The target is a DUF86 domain-containing protein from Pseudomonadota.

Target sequence: MKAETRDAAHLWDMREFARQSHRLVRRIAFARLQKDAVRRLALERALELLGEAARRVSSAFQVAHPEIDWRAIVGQRNVIAHAYGEISHRRLYDAARDRVPGLVASLDRLLGKD

Starting minibinder sequence: NEVDKEINELIETLKKIKKSLDKGEVKFQDVNDLLTTMSKFHKLAVDPEISKTKLFKKFKKLFEKVSKKVDEYFDKLDQ

Computed backbone of the complex, before any changes:
Amino acid sequence: MKAETRDAAHLWDMREFARQSHRLVRRIAFARLQKDAVRRLALERALELLGEAARRVSSAFQVAHPEIDWRAIVGQRNVIAHAYGEISHRRLYDAARDRVPGLVASLDRLLGKD
Amino acid sequence: NEVDKEINELIETLKKIKKSLDKGEVKFQDVNDLLTTMSKFHKLAVDPEISKTKLFKKFKKLFEKVSKKVDEYFDKLDQ
């Protein structure tokens, strides 16, 4: 598989996991997320998979596309790996609600709005 | 072959998720399985030798249907 094809697959994953993370929280306040264990765990998983996909995008592609905050996206995965309690859930909620829509828009442009 | 086996396993996973949706009892494992299936769907979809097959098209149709139902499940909880 060519490098361009591998990056495209990872970008597709990023966009889909980002979309799912936003859908999980877009209509609820944080307090409701804390009460909904299934949704909370699903959010954690979606953001973990987003970060993993981002980590697998080639360094050359990341350097060429600084409009995506690669360090923040990969760092979100690290928060999940080390996180305990409400503070980590607040950060994941805020990311999925407020920052992910911009990321999805960037990925749409890079993938040609497929 | 190995690709057909993988696709059939993904179809069975989607059927299990659909059963949970039909009961109104979606668990974390159902959402986790859907997210995993989503990643595998896209990897298969980029290969024209796979994506043109009848088996893949069956999988795609089921994946899209179950994904929509999971979104609807959460939307109903939010009302």

All structures and binding effects described here were computed rather than measured.

## Mutant 1: Asp71→Glu

The Asp71→Glu mutant's predicted affinity stayed about level with the starting design, which remained the current lead. In binder helix 4, Glu71 kept the aspartate's salt bridge to target Arg23 and also lay against that side chain. Elsewhere, binder Met38 gained contact with target Phe17, while binder Asp75 lost its salt bridge to target Arg27.

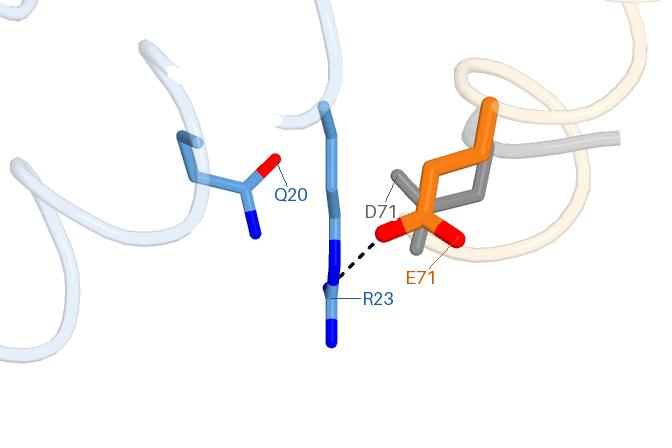
Asp71→Glu near target Gln20 and Arg23, with the old side chain gray, the new one orange and target residues blue. Here and below, any dashes link polar atoms that lie close in one sampled model; the text follows the consensus of the predictions, so the two can differ.

## Mutant 2: Asp71→Ser

The predicted effect of Asp71→Ser on binding, judged against the current lead, was a reduction. The mutant could not be placed reliably on the target. Serine is short and uncharged, so it presumably offered target Arg23 little in place of the salt bridge.

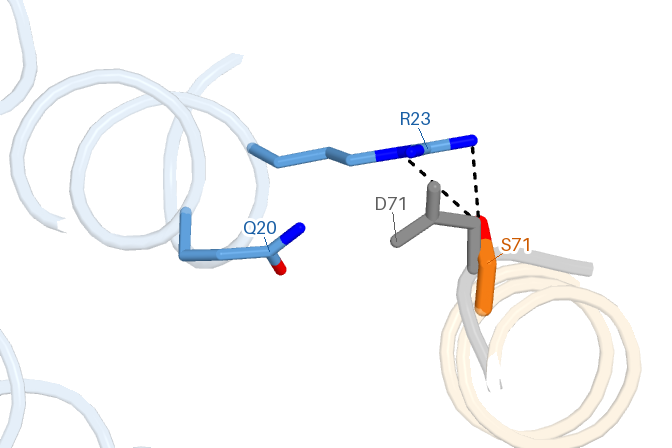
Asp71→Ser with target Gln20 and Arg23.

## Mutant 3: Ser39→Asp

With Ser39→Asp, computed binding went down. Ser39, in binder helix 2, had hydrogen-bonded to target Asp13. The mutant's binding geometry was uncertain, but exchanging a hydroxyl donor for a carboxylate would likely turn that attraction into repulsion.

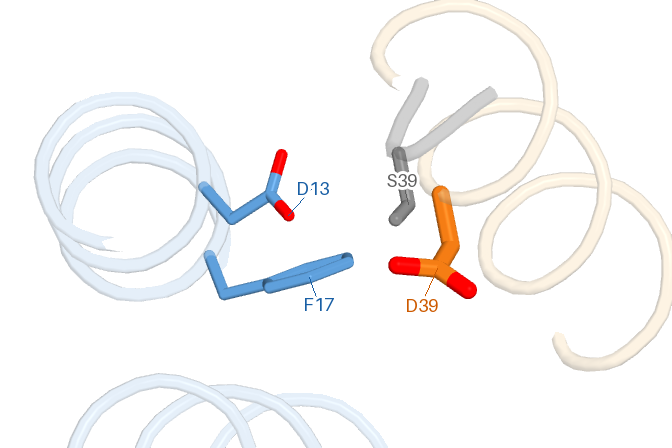
Ser39→Asp with target Asp13 and Phe17.

## Mutant 4: Glu12→Lys

The Glu12→Lys mutant's affinity was predicted to roughly match the current lead's, and the substitution was not kept. Neither residue at this position in binder helix 1 made lasting contact with the target, which probably explains why reversing the charge mattered so little.

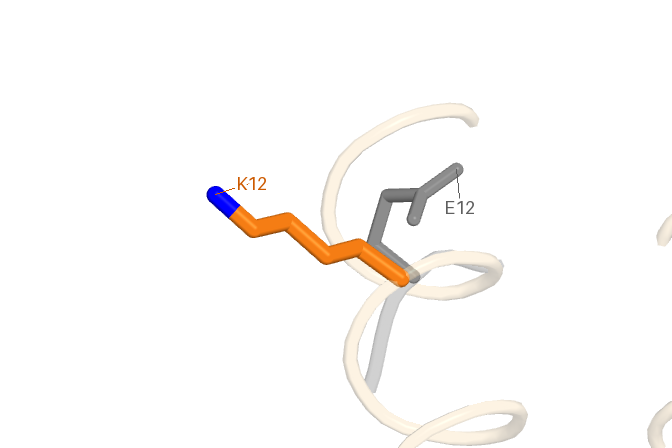
Glu12→Lys, with no target residue near enough to draw.

## Mutant 5: Lys27→Leu

The modelled effect of Lys27→Leu was a large loss of binding. Lys27, in a binder loop, had only grazed target Val38, and the mutant had no dependable placement. So slight a contact does not explain the loss, though the lysine may have supported the loop leading into helix 2.

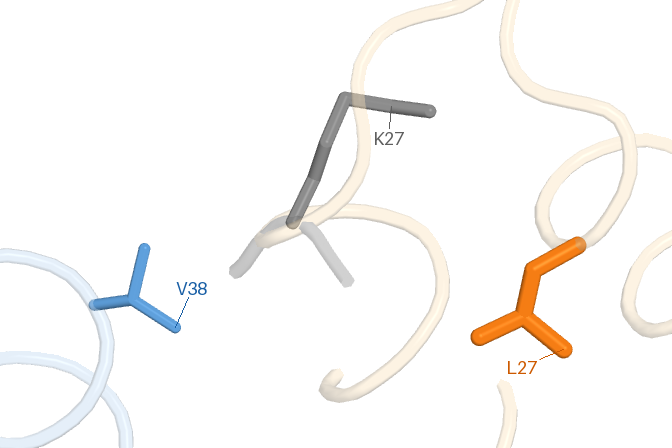
Lys27→Leu, laid onto the earlier design's pose, with target Val38.

## Mutant 6: Phe74→Gly

For Phe74→Gly, predicted binding fell sharply. The ring of Phe74, in binder helix 4, had rested against target Leu24 and Arg39, and without it no convincing complex emerged. Glycine would leave that surface uncovered and could also loosen the helix.

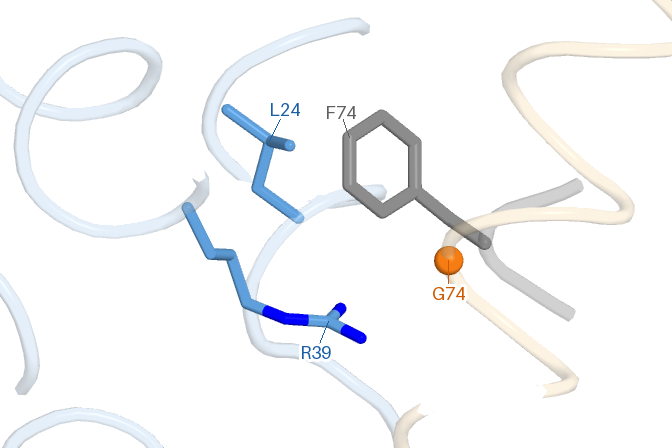
Phe74→Gly with target Leu24 and Arg39.

## Mutant 7: Asp71→Asn

The Asp71→Asn mutant's computed affinity stayed close to the current lead's, so Asp71 was retained. Asn71 gave up the salt bridge but lay against target Arg23 and hydrogen-bonded to target Gln20. The shifts at binder Met38 and Asp75 seen with glutamate recurred. A negative charge was apparently dispensable if another polar interaction replaced it.

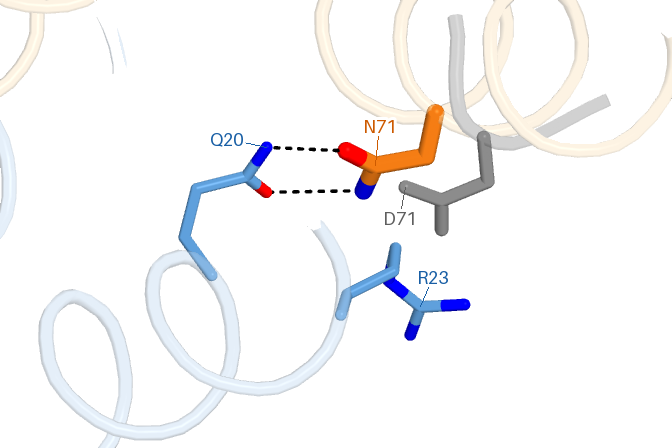
Asp71→Asn with target Gln20 and Arg23.

## Mutant 8: Glu64→Ile

The predicted effect of Glu64→Ile was neutral, leaving the current lead unchanged. Although in binder helix 4, this position had no consistent contact with the target as either residue. Binder Met38 lost touch with target Gln20 at no evident cost.

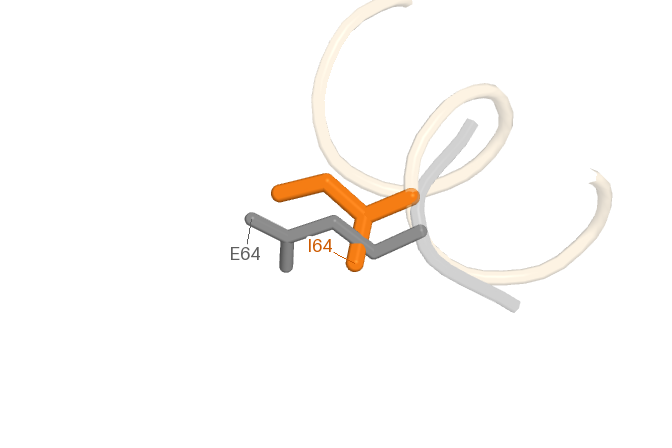
Glu64→Ile, with no target residue close enough to show.

## Mutant 9: Leu21→Val

With Leu21→Val, modelled binding went up, and this mutant became the current lead. Neither side chain, in binder helix 1, engaged the target steadily. Binder Met38 gained contact with target Phe17, but it had also done so in neutral mutants, so the contacts do not explain the gain. The smaller residue may have adjusted the binder's internal packing.

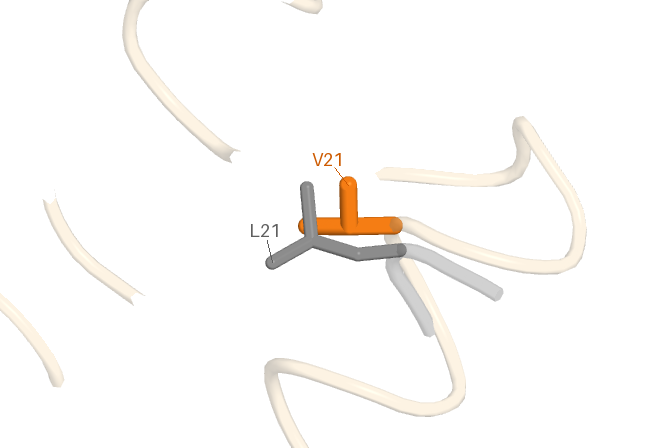
Leu21→Val, with no target residue within drawing range.

## Mutant 10: Asp71→Lys

The Asp71→Lys mutant's predicted affinity sank far below the current lead's. No reliable bound arrangement was found. Lysine would put a positive charge where aspartate had paired with target Arg23, and repulsion plausibly made this more damaging than the uncharged substitutions.

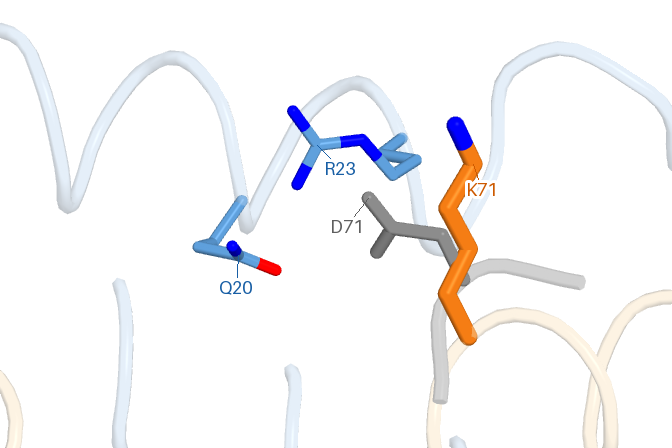
Asp71→Lys with target Gln20 and Arg23.

## Mutant 11: Ser39→Phe

The computed effect of Ser39→Phe on binding was a reduction. The new ring pressed against target Asp13 and Phe17, but the hydrogen bond to Asp13 disappeared. Added nonpolar contact apparently could not make up for crowding a carboxylate and removing its partner.

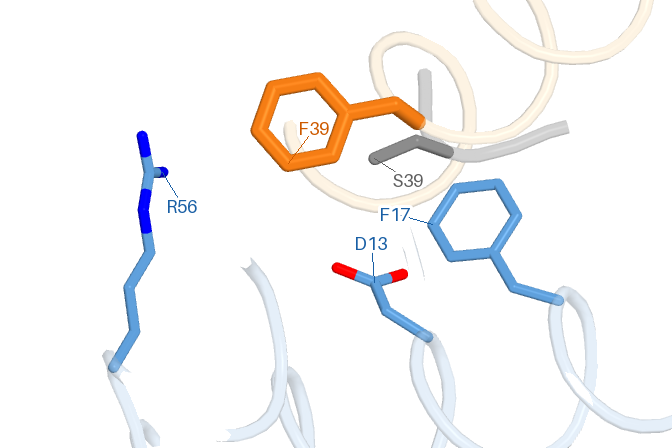
Ser39→Phe with target Asp13, Phe17 and Arg56.

## Mutant 12: Phe28→Leu

For Phe28→Leu, predicted binding dropped steeply. Phe28, in binder helix 2, had covered target Leu41, Ala42 and Arg45, whereas the mutant's position on the target was unresolved. Leucine is also hydrophobic, so the patch probably needed the ring's greater reach and flat face.

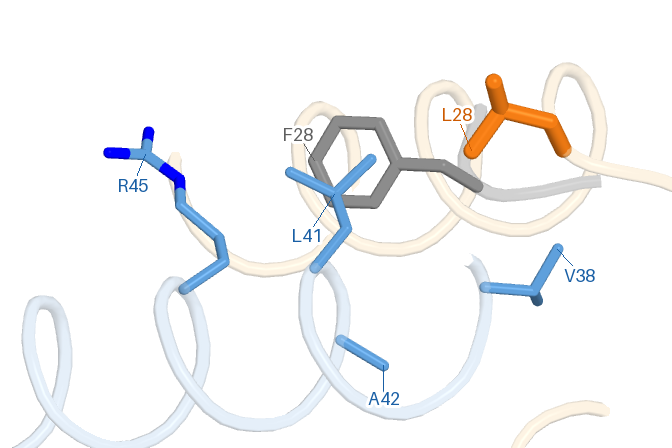
Phe28→Leu with target Val38, Leu41, Ala42 and Arg45.

## Mutant 13: Phe74→Leu

The Phe74→Leu mutant's modelled affinity fell well short of the current lead's, and it yielded no trustworthy complex. Leucine suits a helix far better than glycine, which suggests that the main problem in both mutants was losing the ring against target Leu24 and Arg39.

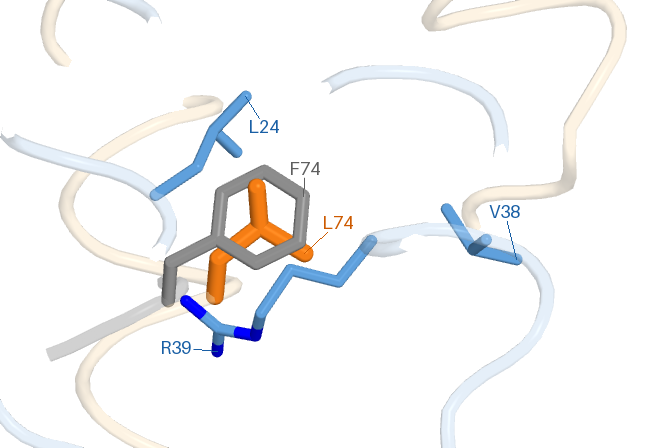
Phe74→Leu with target Leu24, Val38 and Arg39.

## Mutant 14: Phe74→Tyr

The predicted effect of Phe74→Tyr was a large reduction in binding. Although the ring remained, this mutant could not be positioned with confidence either. The site at target Leu24 and Arg39 seemed to fit phenylalanine closely, perhaps lacking room or a hydrogen-bond partner for a hydroxyl.

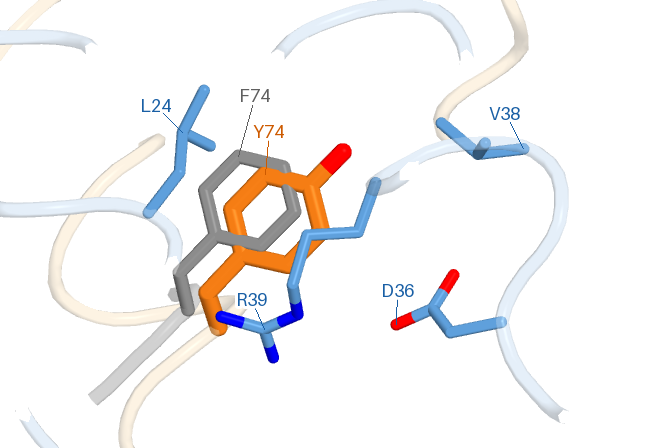
Phe74→Tyr with target Leu24, Asp36, Val38 and Arg39.

## Mutant 15: His42→Asp

With His42→Asp, computed binding moved downward. His42, in binder helix 2, had touched target Ala9 and Trp12. Aspartate kept only the Trp12 contact and brought a negative charge near target Asp13, a likely source of repulsion. Binder Val46 reached target Thr5, while binder Asp78 lost contact with target Arg27.

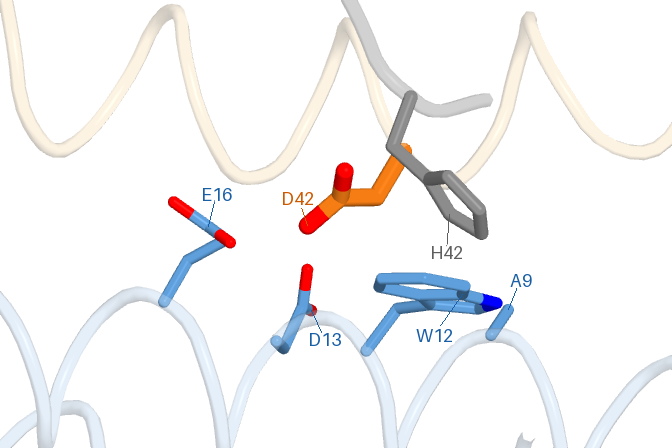
His42→Asp with target Ala9, Trp12, Asp13 and Glu16.

## Mutant 16: Met38→Ile

The Met38→Ile mutant's predicted affinity rose far above the current lead's, and it took over, carrying Val21 with it. In binder helix 2, Met38 had touched target Glu16, Phe17 and Gln20, and isoleucine kept all but Gln20. Further along, binder His42 gained a hydrogen bond to target Asp13, and binder Val46 settled against target Ala9 and Trp12. The shorter, branched side chain may have let this end of the helix sit closer.

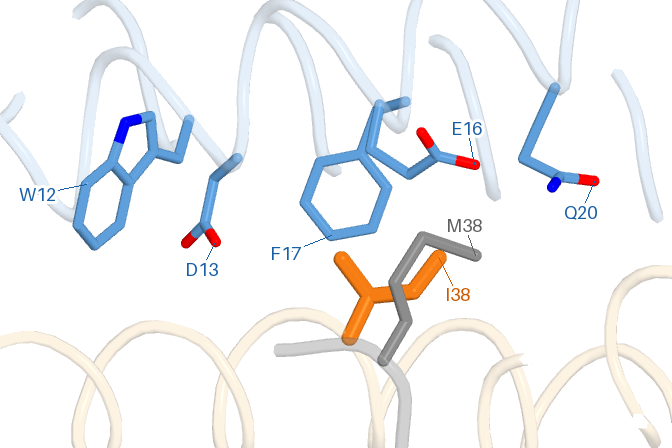
Met38→Ile with target Trp12, Asp13, Glu16, Phe17 and Gln20.

## Mutant 17: Ala45→Trp

The modelled effect of Ala45→Trp was a large loss of binding. Ala45, in binder helix 2, had just brushed target Trp12. Tryptophan made fuller contact there, and binder Ile38 reached target Gln20. However, binder Ser39 and His42 lost their hydrogen bonds to target Asp13, and binder Val46 left target Ala9. The bulky ring probably wedged the helix away.

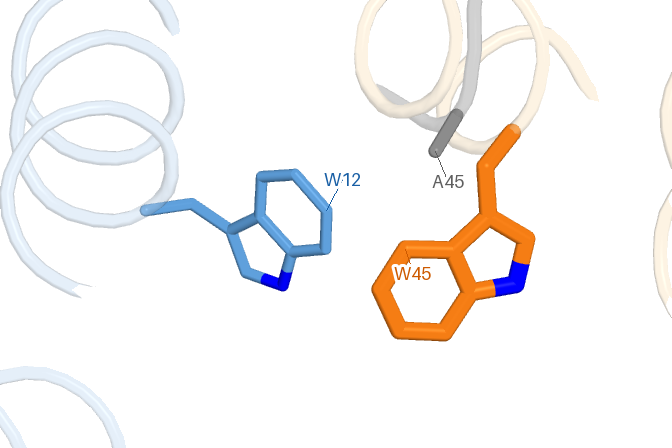
Ala45→Trp with target Trp12.

## Mutant 18: Ser39→Tyr

For Ser39→Tyr, predicted binding declined sharply. Tyrosine lay against target Asp13 and Phe17 and hydrogen-bonded to target Arg56 instead of Asp13. Binder Ile38 picked up target Gln20, but binder Phe28 lost target Arg45 and binder Val46 lost target Ala9. Losses at both ends of helix 2 suggested that the ring had displaced it.

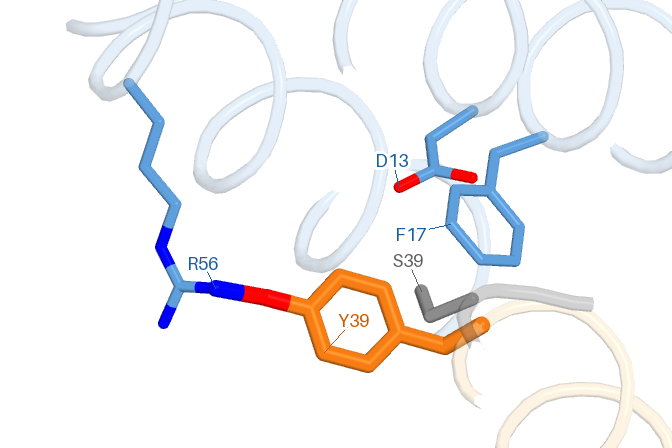
Ser39→Tyr with target Asp13, Phe17 and Arg56.

## Mutant 19: Ser67→Lys

The Ser67→Lys mutant's computed affinity rose above the current lead's, and the substitution was kept. Ser67, in binder helix 4, had made no persistent contact with the target. Lysine was long enough to lie against target Glu16 and form a salt bridge with it, the likely source of the gain.

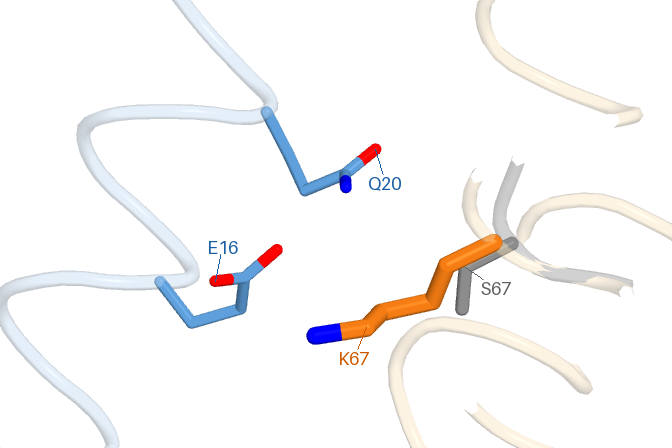
Ser67→Lys with target Glu16 and Gln20.

## The final design

The best design overall carried Leu21→Val/Met38→Ile/Ser67→Lys. It was predicted to bind far better than the starting design, with a confidently modelled interface.

Final sequence: NEVDKEINELIETLKKIKKSVDKGEVKFQDVNDLLTTISKFHKLAVDPEISKTKLFKKFKKLFEKVKKKVDEYFDKLDQ

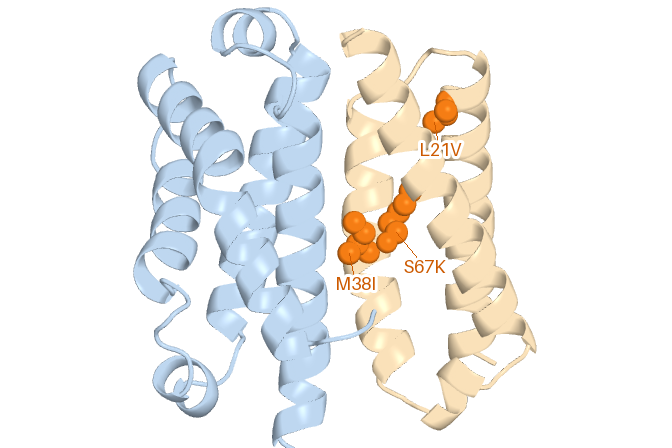
The final complex, with the target pale blue, the binder pale orange and side chains that differ from the start as orange spheres.

## What this target wants

The predictions favored an interface carried by binder helices 2 and 4, each anchored by a phenylalanine: Phe28 against target Leu41, Ala42 and Arg45, and Phe74 against target Leu24 and Arg39. Even conservative replacements were costly. Binder Val31, Asn32 and Leu35 were never varied but also contributed contacts, with Leu35 spanning a patch around target Phe17, Ala46 and Leu49.

Further along helix 2, the models preferred a close fit. That meant isoleucine at binder position 38 against target Glu16 and Phe17, hydrogen-bond donors at 39 and 42 (serine and histidine) for target Asp13, and alanine rather than tryptophan at 45. Aromatic rings at 39 and acids at 39 or 42 were disfavored.

On helix 4, the predictions favored complementary charge. Binder Lys67 paired with target Glu16, while binder Asp71, Asp75 and Asp78 met target Arg23, Arg26, Arg32 and Arg39. Position 71 accepted aspartate, glutamate or asparagine, but serine and especially lysine were disfavored. Away from the main contacts, the models preferred valine at binder position 21 and lysine over leucine at 27, for reasons the contacts left unclear.